# Mutating a nanobody at its interface with CsoR

The target was CsoR, a bacterial copper-sensing transcriptional repressor.

Target sequence: MPDDDHPHVAIVRRLKRAGGHLETIVEMIEKGRPCAQIAQQLQAVESAIESAKKALIHDHIGHSLEETLKASGPKGRAVLRDFRLVAKYL

Starting nanobody, numbered sequentially along the chain: EVQLVESGGGLVQPGGSLTLSCAASGFDLEYQYVAWYRQAPGKKRELVAGIKDDGSTKYMDSVKGRFTISRDNAKNSVYLQMNSLRAEDTAVYYCATISPNSDDFNPGNVYLWGQGTLVTVSS

A model of the two together, with the target as the first chain:
């Protein structure tokens, strides 16, 4: 679906998938599954969350750059300051 | 309890039909990629059909036109309708969910497997 290519829709879907996977991991811990298996599954969730975070920041950066190209003076500087703040989470 | 439970397997004659069900408990399937895999004796587990959270589907070539995967989020379940069954479809069929860091149905990307249901097609 072309409408499902919107970055926020894909980000939300990936985070919801990670949530379901995390529920599985909680049960693995409660049932005393082996630590190595739990760690491997936790790494998959961590990777999915990191990917979603980077996609969100990347989308924000794209919008900020477009606003900077349109803006001049104080508005352009404000957009650049916001960009720097977000970049620390990369 | 987080689990996937398959049902609907059995013995069927060639040309017959079966419906496999996969019910999830302890988590919602609504946002998950879900797939059916099968494993015949002495062979590797192979993808049969997959369905993404948006309803889009993928089928192995040998089952296209014969099998249909579907989801019913209200029942927290995924189904595999198998028509025109052949002897080569004999296998244990597994329902599975795909790790959130993957966008394909490679068996190595599965994070949760069901216990499997046996389908036997006997001439």
């Amino acid at each position: 679906m072309p409408d499902d290519d919107h970055p926020h829709v894909a980000i939300v879907r990936r985070l919801k998938r990670a949530g379901g996977h995390l529920e599985t991991i909680v049960e693995m811990i409660e049932k005393g599954r082996p630590c190595a298996q739990i760690a491997q599954q936790l790494q998959a969730v961590e990777s999915a969350i990191e990917s979603a975070k980077k996609a969100l920041i990347h989308d924000h950066i794209g919008h900020s750059l477009e606003e900077t190209l349109k803006a001049s003076g104080p508005k352009g500087r404000a957009v650049l300051r916001d960009f720097r703040l977000v970049a620390k989470y990369l | 309890e987080v689990q996937l439970v398959e049902s609907g397997g059995g013995l069927v004659q060639p040309g017959g039909s079966l419906t496999l069900s996969c019910a999830a408990s302890g988590f919602d399937l609504e946002y998950q990629y879900v797939a059916w895999y099968r494993q015949a004796p002495g062979k590797k587990r192979e993808l049969v059909a997959g369905i993404k959270d948006d309803g889009s589907t993928k089928y192995m070539d040998s089952v296209k036109g014969r099998f249909t995967i579907s989801r019913d989020n209200a029942k927290n379940s995924v189904y595999l309708q198998m028509n025109s069954l052949r002897a080569e479809d004999t296998a244990v069929y597994y329902c599975a969910t795909i790790s959130p860091n993957s966008d394909d149905f490679n068996p190595g990307n599965v994070y949760l497997w069901g216990q499997g249901t046996l389908v036997t097609v006997s001439s």

All structures were computed, and the effect of each mutation was inferred from the predicted interface rather than measured.

## The CDR3 and CDR1 contacts

Step 1 made the mutation P100Q in the binder's CDR3. The proline lay against target residues R17, A18, H21 and A48, and its backbone formed a hydrogen bond to target R14. The mutation was computed to be unfavorable, so the starting design remained the baseline. No reliable binding geometry emerged, but a long, flexible glutamine may have fitted poorly where a compact ring had rested on the target's helices.

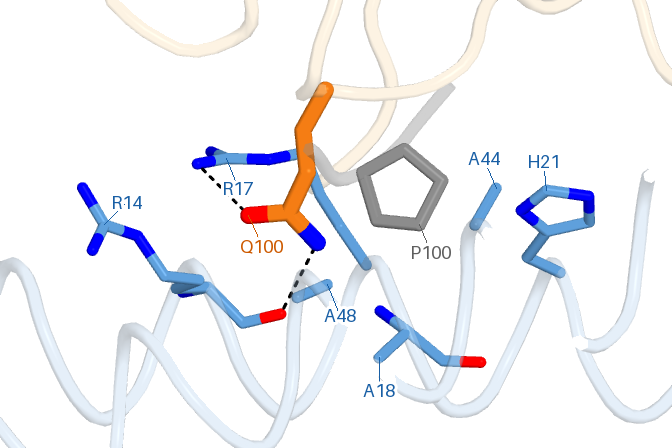
P100Q among target R14, R17, A18, H21 and A48, with the old side chain in gray, the new one in orange and the target's residues in blue. Here and below, any dashes link polar atoms that lie close in one sampled model; only those that persist from model to model count as bonds in the text.

Step 2 combined G26S/F27Y/N101R/L112V. In CDR1, G26 grazed target E23 and F27 packed against it. In CDR3, N101 rested on target A44, S47 and A48, while L112 had no lasting contact. This set was computed to be strongly unfavorable, and the variant could not be placed with confidence. Arginine at 101 was a plausible cause, since it would bring bulk and positive charge near target R14 and R17, but its effect was not isolated.

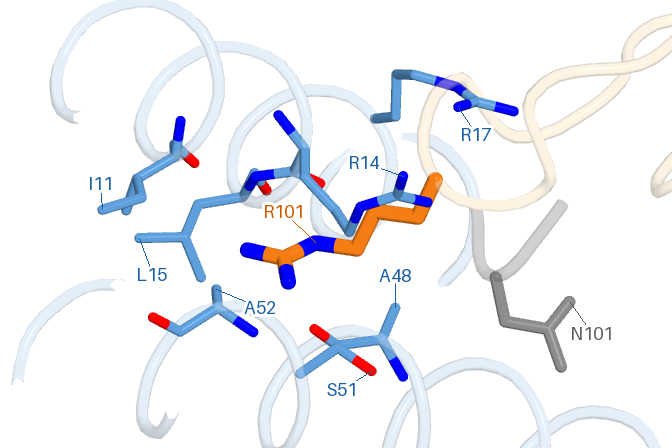
N101R, overlaid on the earlier design's pose, near target R14, L15, R17 and A48.

Step 3 tested Y31W in CDR1, where the tyrosine both packed against target K16 and hydrogen-bonded to it. The exchange was computed to be unfavorable and gave no dependable model of the complex. Tryptophan lacks the tyrosine hydroxyl, and in this sequence background its larger ring may not have made up for the lost polar contact.

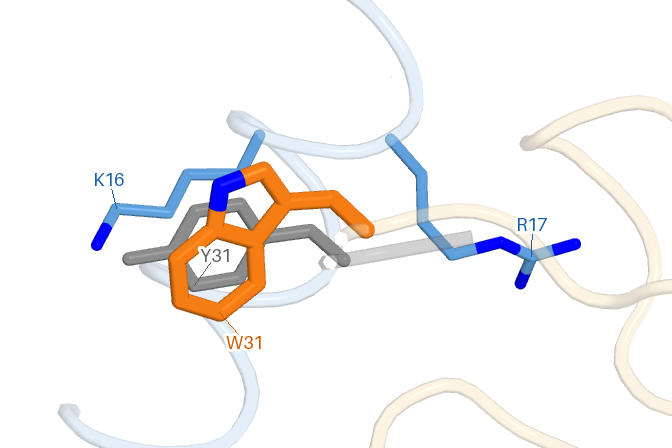
Y31W beside target K16 and R17.

Step 4, P100D, again replaced the proline that touched target R14, R17, A18, H21 and A48. The computed effect was neutral, and the baseline stayed as it was. D100 packed against target R14 and A48 and formed salt bridges with R14 and R17, while binder Y31 gained contacts with target R13 and R17. However, binder S99 and S102 lost their backbone hydrogen bonds to R17, binder N101 left target A48, and binder E1 approached the like charge of target E27. The gains and losses apparently cancelled.

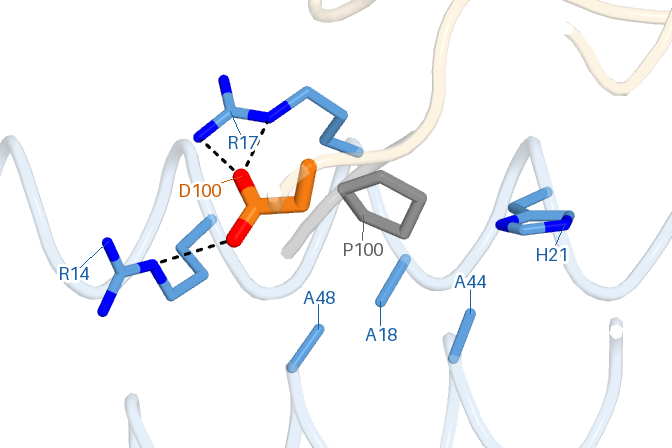
P100D among target R14, R17, H21 and A48.

## The loops around target R13, K16 and R17

Step 5 lengthened an acidic side chain in CDR2 with D54E. The aspartate had only brushed target R13. This mutation was computed to be neutral and was not kept. The glutamate reached far enough to pack against R13, but contact between two flexible side chains probably added little.

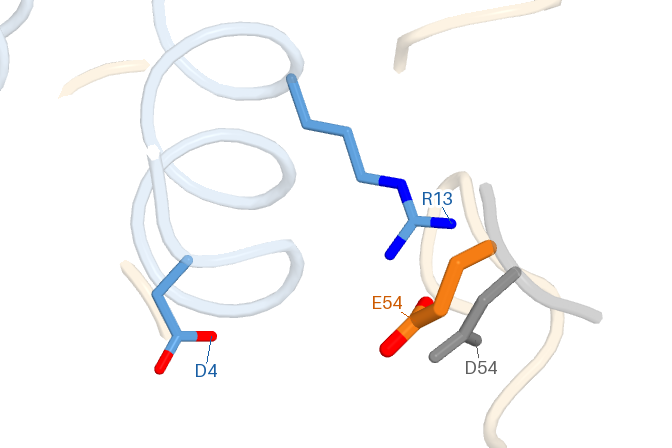
D54E with target D4 and R13.

Step 6 introduced S99D in CDR3, at a serine whose backbone hydrogen-bonded to target R17. It was computed to be strongly unfavorable. With no trustworthy structure for the variant, the cause remained uncertain. One possibility was that the carboxylate became partly buried near target H21 and A44 without a good charge partner.

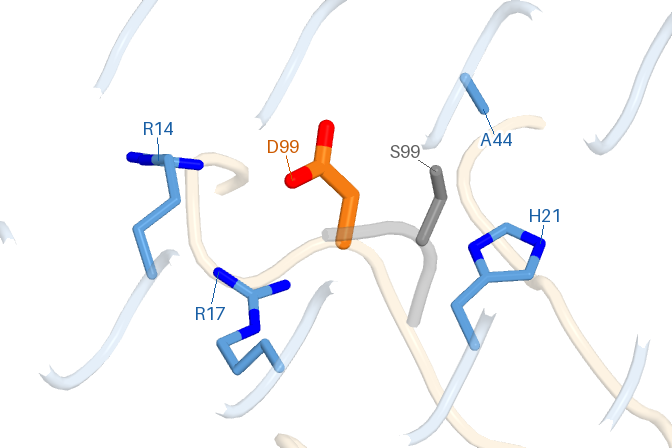
S99D, superimposed on the earlier design's pose, near target R14, R17, H21 and A44.

Step 7 made Y33G/S99T/P100L/Y111L. Binder Y33 and S99 both contacted target R17, P100 sat among target R17, A18, H21 and A48, and Y111 lay on target H21 and T24. Together the mutations were computed to be strongly unfavorable, and no convincing complex was predicted. Removing two aromatic rings while enlarging residue 100 could have left gaps in some places and crowding in another, although no single mutation could be blamed.

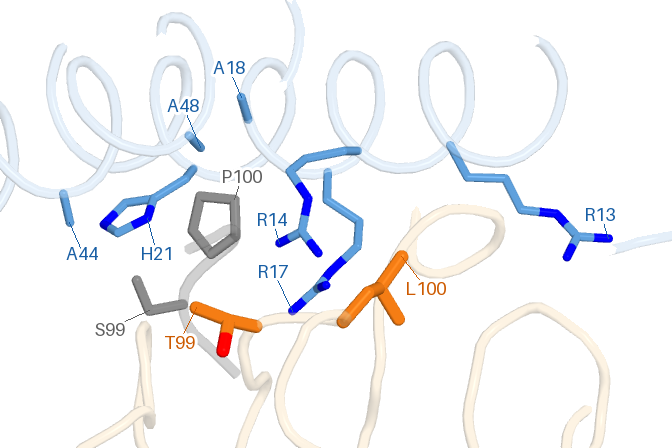
P100L and S99T, overlaid on the earlier design's pose, with target R14, R17, A18, H21 and A48.

Step 8, Y31R, replaced the CDR1 tyrosine that packed against target K16 and hydrogen-bonded to it. The computed effect was unfavorable, and the binder's placement became uncertain. A positive side chain next to target K16 and R17 would probably have been repelled.

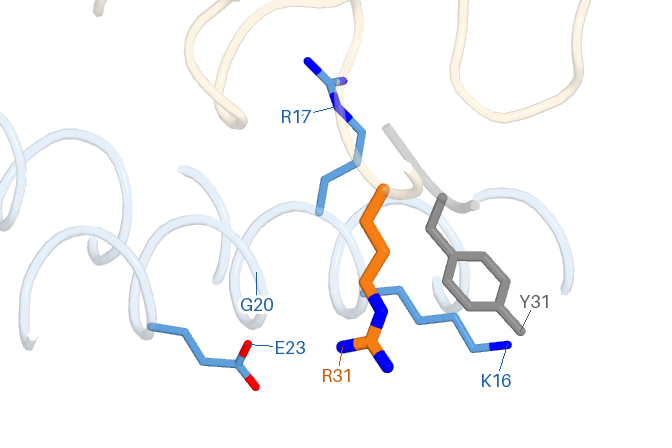
Y31R near target K16, R17, G20 and E23.

Step 9 combined Y31W/K58D/P100A. Binder Y31 contacted target K16, K58 in CDR2 had no persistent partner on the target, and P100 occupied the site beside target R17, A18, H21 and A48. The combination was computed to be favorable and became the baseline.

W31 packed against target R13 as well as K16. A100 gave up the contact with target A48 but kept the proline's others and added a backbone hydrogen bond to target H21, plausibly because alanine has the amide hydrogen that proline lacks. Binder E1 also moved near target E27, a potentially repulsive pairing. Since Y31W alone had been unfavorable, its companions either altered its effect or outweighed it, and their separate shares were unknown.

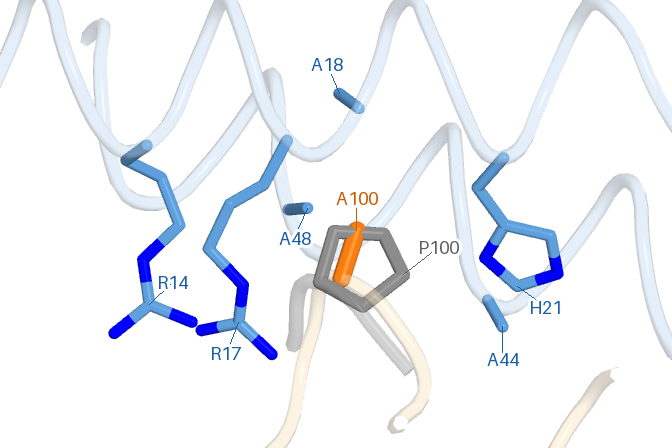
P100A among target R14, R17, A18 and H21.

Step 10 removed a hydroxyl with S99A, at the CDR3 serine bonded through its backbone to target R17. The change was computed to be neutral, and serine was retained. A99 made the same hydrogen bond, although binder E1 lost a salt bridge with target K31. The serine hydroxyl thus seemed dispensable, as expected for a contact made by the main chain.

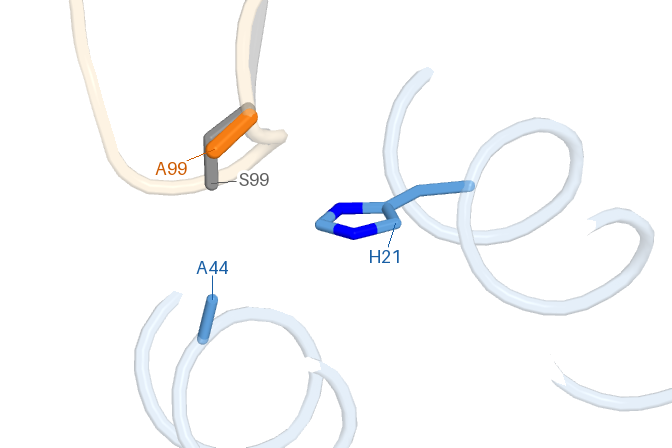
S99A beside target H21 and A44.

## CDR1 near target E23 and CDR3 near target A48

Step 11 introduced G26E/Q32E/N101D/S102Q. In CDR1, G26 lightly touched target E23, and Q32 hydrogen-bonded to the backbone of target R17. In CDR3, N101 packed against target A44 and A48, and the backbone of S102 bonded to target R17. The set was computed to be favorable, and all four mutations were carried forward.

The contacts did not explain the gain. E26, D101 and Q102 behaved much like the residues they replaced, while E32 lost the hydrogen bond and only skimmed target R17, G20 and H21. The added negative charge may have complemented this arginine-rich face at longer range.

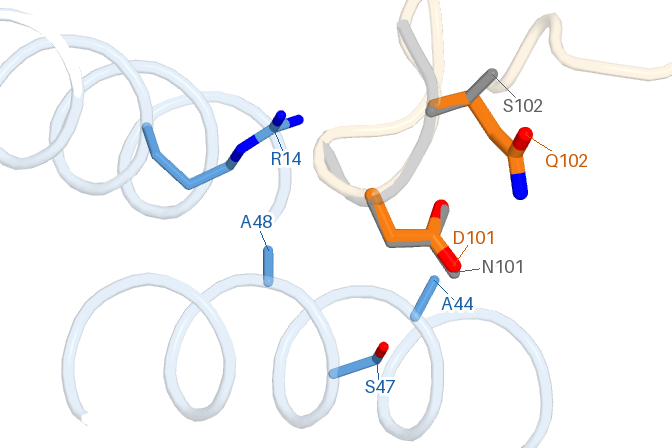
N101D and S102Q with target R14, A44, S47 and A48.

Step 12 made the single mutation F27K in CDR1, where the phenylalanine by now had only a glancing contact with target E23. Lysine was computed to be favorable and entered the baseline. K27 formed hydrogen bonds to target T24 and to the backbone of target G20. The likely reason for the gain was that a poorly engaged hydrophobic ring gave way to a long donor able to reach polar groups on the helix.

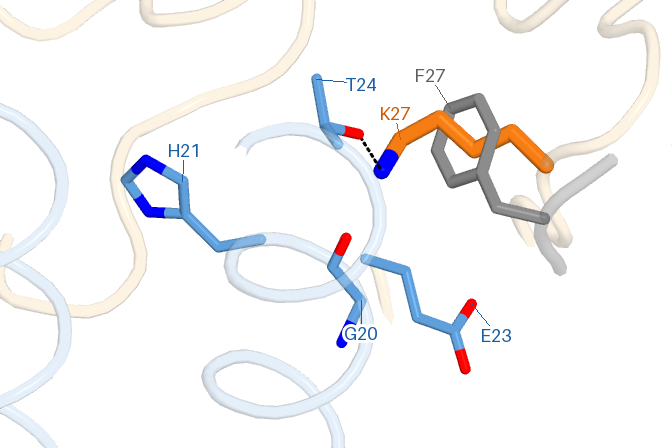
F27K near target G20, H21, E23 and T24.

Step 13 combined Y33W/A100D/Y111N. Binder Y33 leaned on target R17, and Y111 on target H21 and T24. A100 packed against target R17, A18 and H21, with backbone bonds to R14 and H21. The variant was computed to be strongly unfavorable and had no well-defined binding mode. Aspartate at 100 had been tolerated in step 4, which cast suspicion on the tyrosine replacements. That comparison, however, had been against proline in a different background, so all three mutations remained candidates.

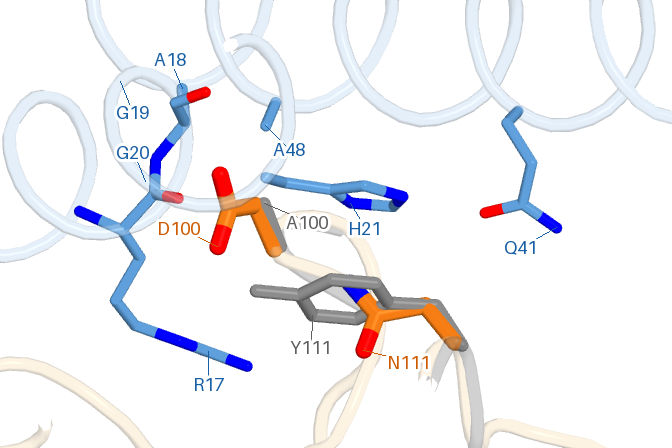
A100D and Y111N, superimposed on the earlier design's pose, with target R17, A18, H21, Q41 and A48.

Step 14 tested D101L at the CDR3 aspartate resting on target A44, S47 and A48. On its own, this mutation was computed to be strongly unfavorable, and the prediction settled on no reliable arrangement. Although two target alanines might seem to invite a hydrophobic partner, target R14 and R17 were also close. The site probably preferred a short polar residue, such as aspartate or asparagine, to a bulkier nonpolar one.

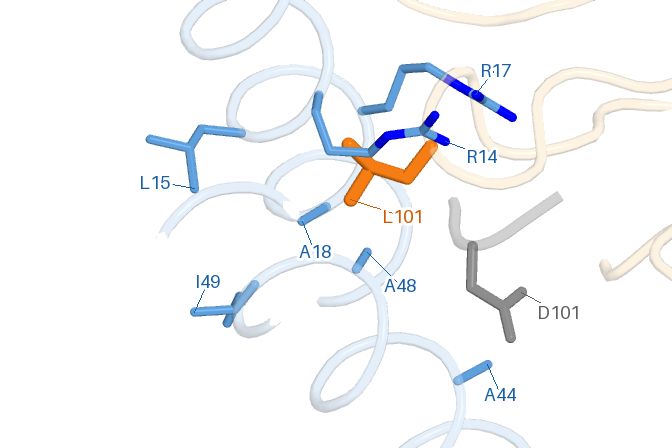
D101L, overlaid on the earlier design's pose, near target R14, R17, A18, A44 and A48.

Step 15, S99Y, placed an aromatic ring at the serine whose main chain bonded to target R17. It was computed to be neutral, leaving the baseline unchanged. Y99 preserved that bond, packed against target H21, Q40 and A44, and hydrogen-bonded to Q40. Why these additions brought no benefit was unclear. With both alanine and tyrosine tolerated here, the earlier result for aspartate more likely reflected charge than size.

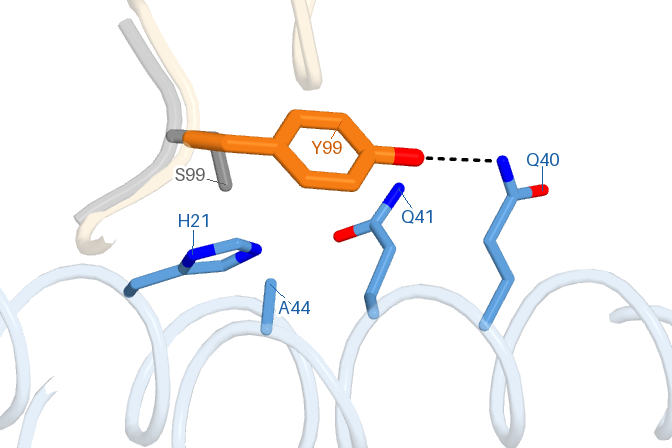
S99Y with target H21, Q40, Q41 and A44.

Step 16 made K27F/W31Y/A100L/D101F. In CDR1, K27 bonded to target G20 and T24, and W31 lay against target R13 and K16. In CDR3, A100 contacted target R14, R17, A18 and H21, and D101 touched target A44, S47 and A48. The computed effect was strongly unfavorable, with no credible placement of the binder. Two large hydrophobic side chains may have crowded CDR3 away from the helices, though the CDR1 mutations could also have contributed.

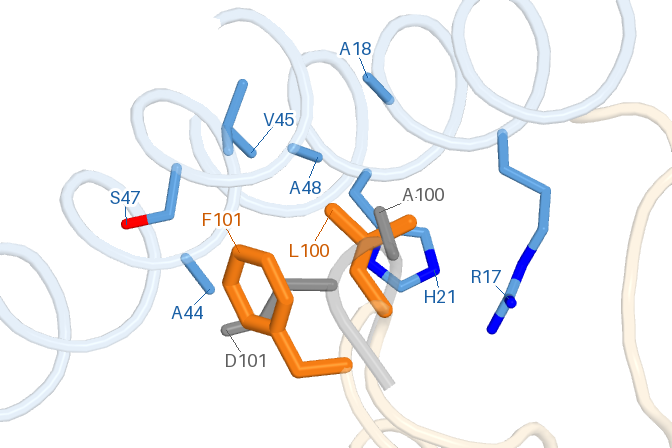
A100L and D101F among target R17, A18, H21, A44, S47 and A48.

Step 17, K27F/W31Y/D101N, restored three starting residues. It replaced the lysine bonded to target G20 and T24, the tryptophan on target R13 and K16, and the aspartate on target A44, S47 and A48. The reversion was computed to be unfavorable and was not kept.

F27 made only a faint contact with target E23, Y31 regained its hydrogen bond to target K16 but did not pack against R13, and N101 sat as the aspartate had. Binder E26 no longer lay near the like charge of target E27. Given step 12, losing the lysine's hydrogen bonds probably explained at least part of the decline. The much larger decline in step 16, which shared the CDR1 reversions, pointed to its bulky pair at 100 and 101.

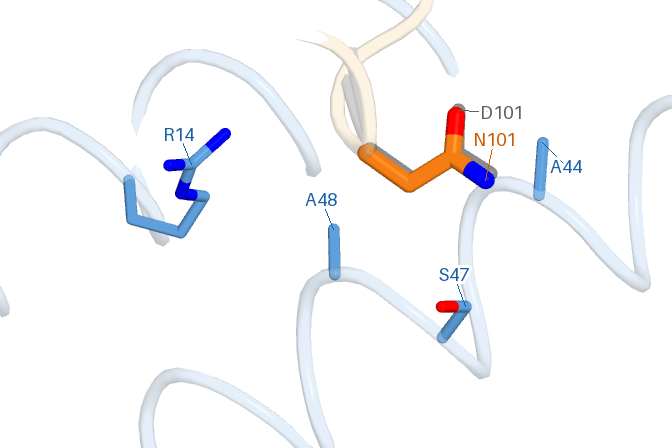
D101N with target R14, A44, S47 and A48.

## The interface as a whole

The best design was the baseline reached in step 12, which carried G26E/F27K/Y31W/Q32E/K58D/P100A/N101D/S102Q. It was computed to be far more favorable than the start, and its interface was predicted with confidence.

Final sequence: EVQLVESGGGLVQPGGSLTLSCAASEKDLEWEYVAWYRQAPGKKRELVAGIKDDGSTDYMDSVKGRFTISRDNAKNSVYLQMNSLRAEDTAVYYCATISADQDDFNPGNVYLWGQGTLVTVSS

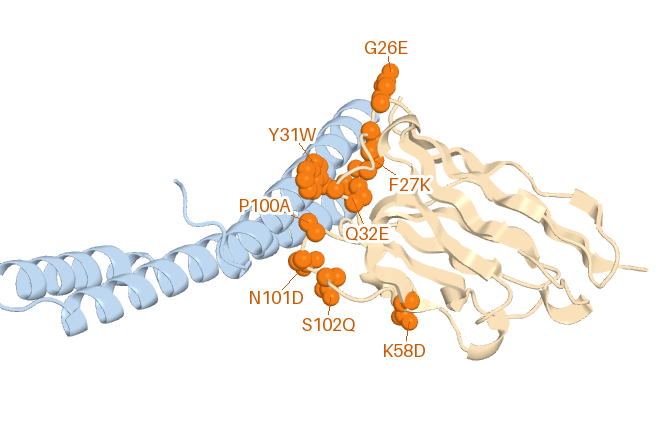
The final complex, with the target in pale blue, the binder in pale orange and the side chains that differ from the start as orange spheres.

The predictions favored a binder whose CDR3 lay close against the target's helices, with the backbone of residues 99, 100 and 102 hydrogen-bonded to target R14, R17 and H21. They favored a compact residue at 100, alanine in the best design, and a short polar or acidic one at 101. Position 99 accepted uncharged side chains of very different sizes. Binder D53 and D103 formed salt bridges to the target's arginines, and binder E1 and V2 contacted target K31 and E27, but none of these was varied.

Around this center, the clearest single preference was for lysine at binder position 27, donating hydrogen bonds to target G20 and T24. Aromatic residues at 31, 33 and 111 covered target R13, K16, R17, H21 and T24, although tryptophan at 31 was favorable only in a combination and the two tyrosines were never mutated alone. The predictions argued against arginine at 31, aspartate at 99, glutamine at 100 and leucine at 101, and less directly against other bulky residues at 100 and 101. Negative charge appeared to suit this basic surface only at particular positions.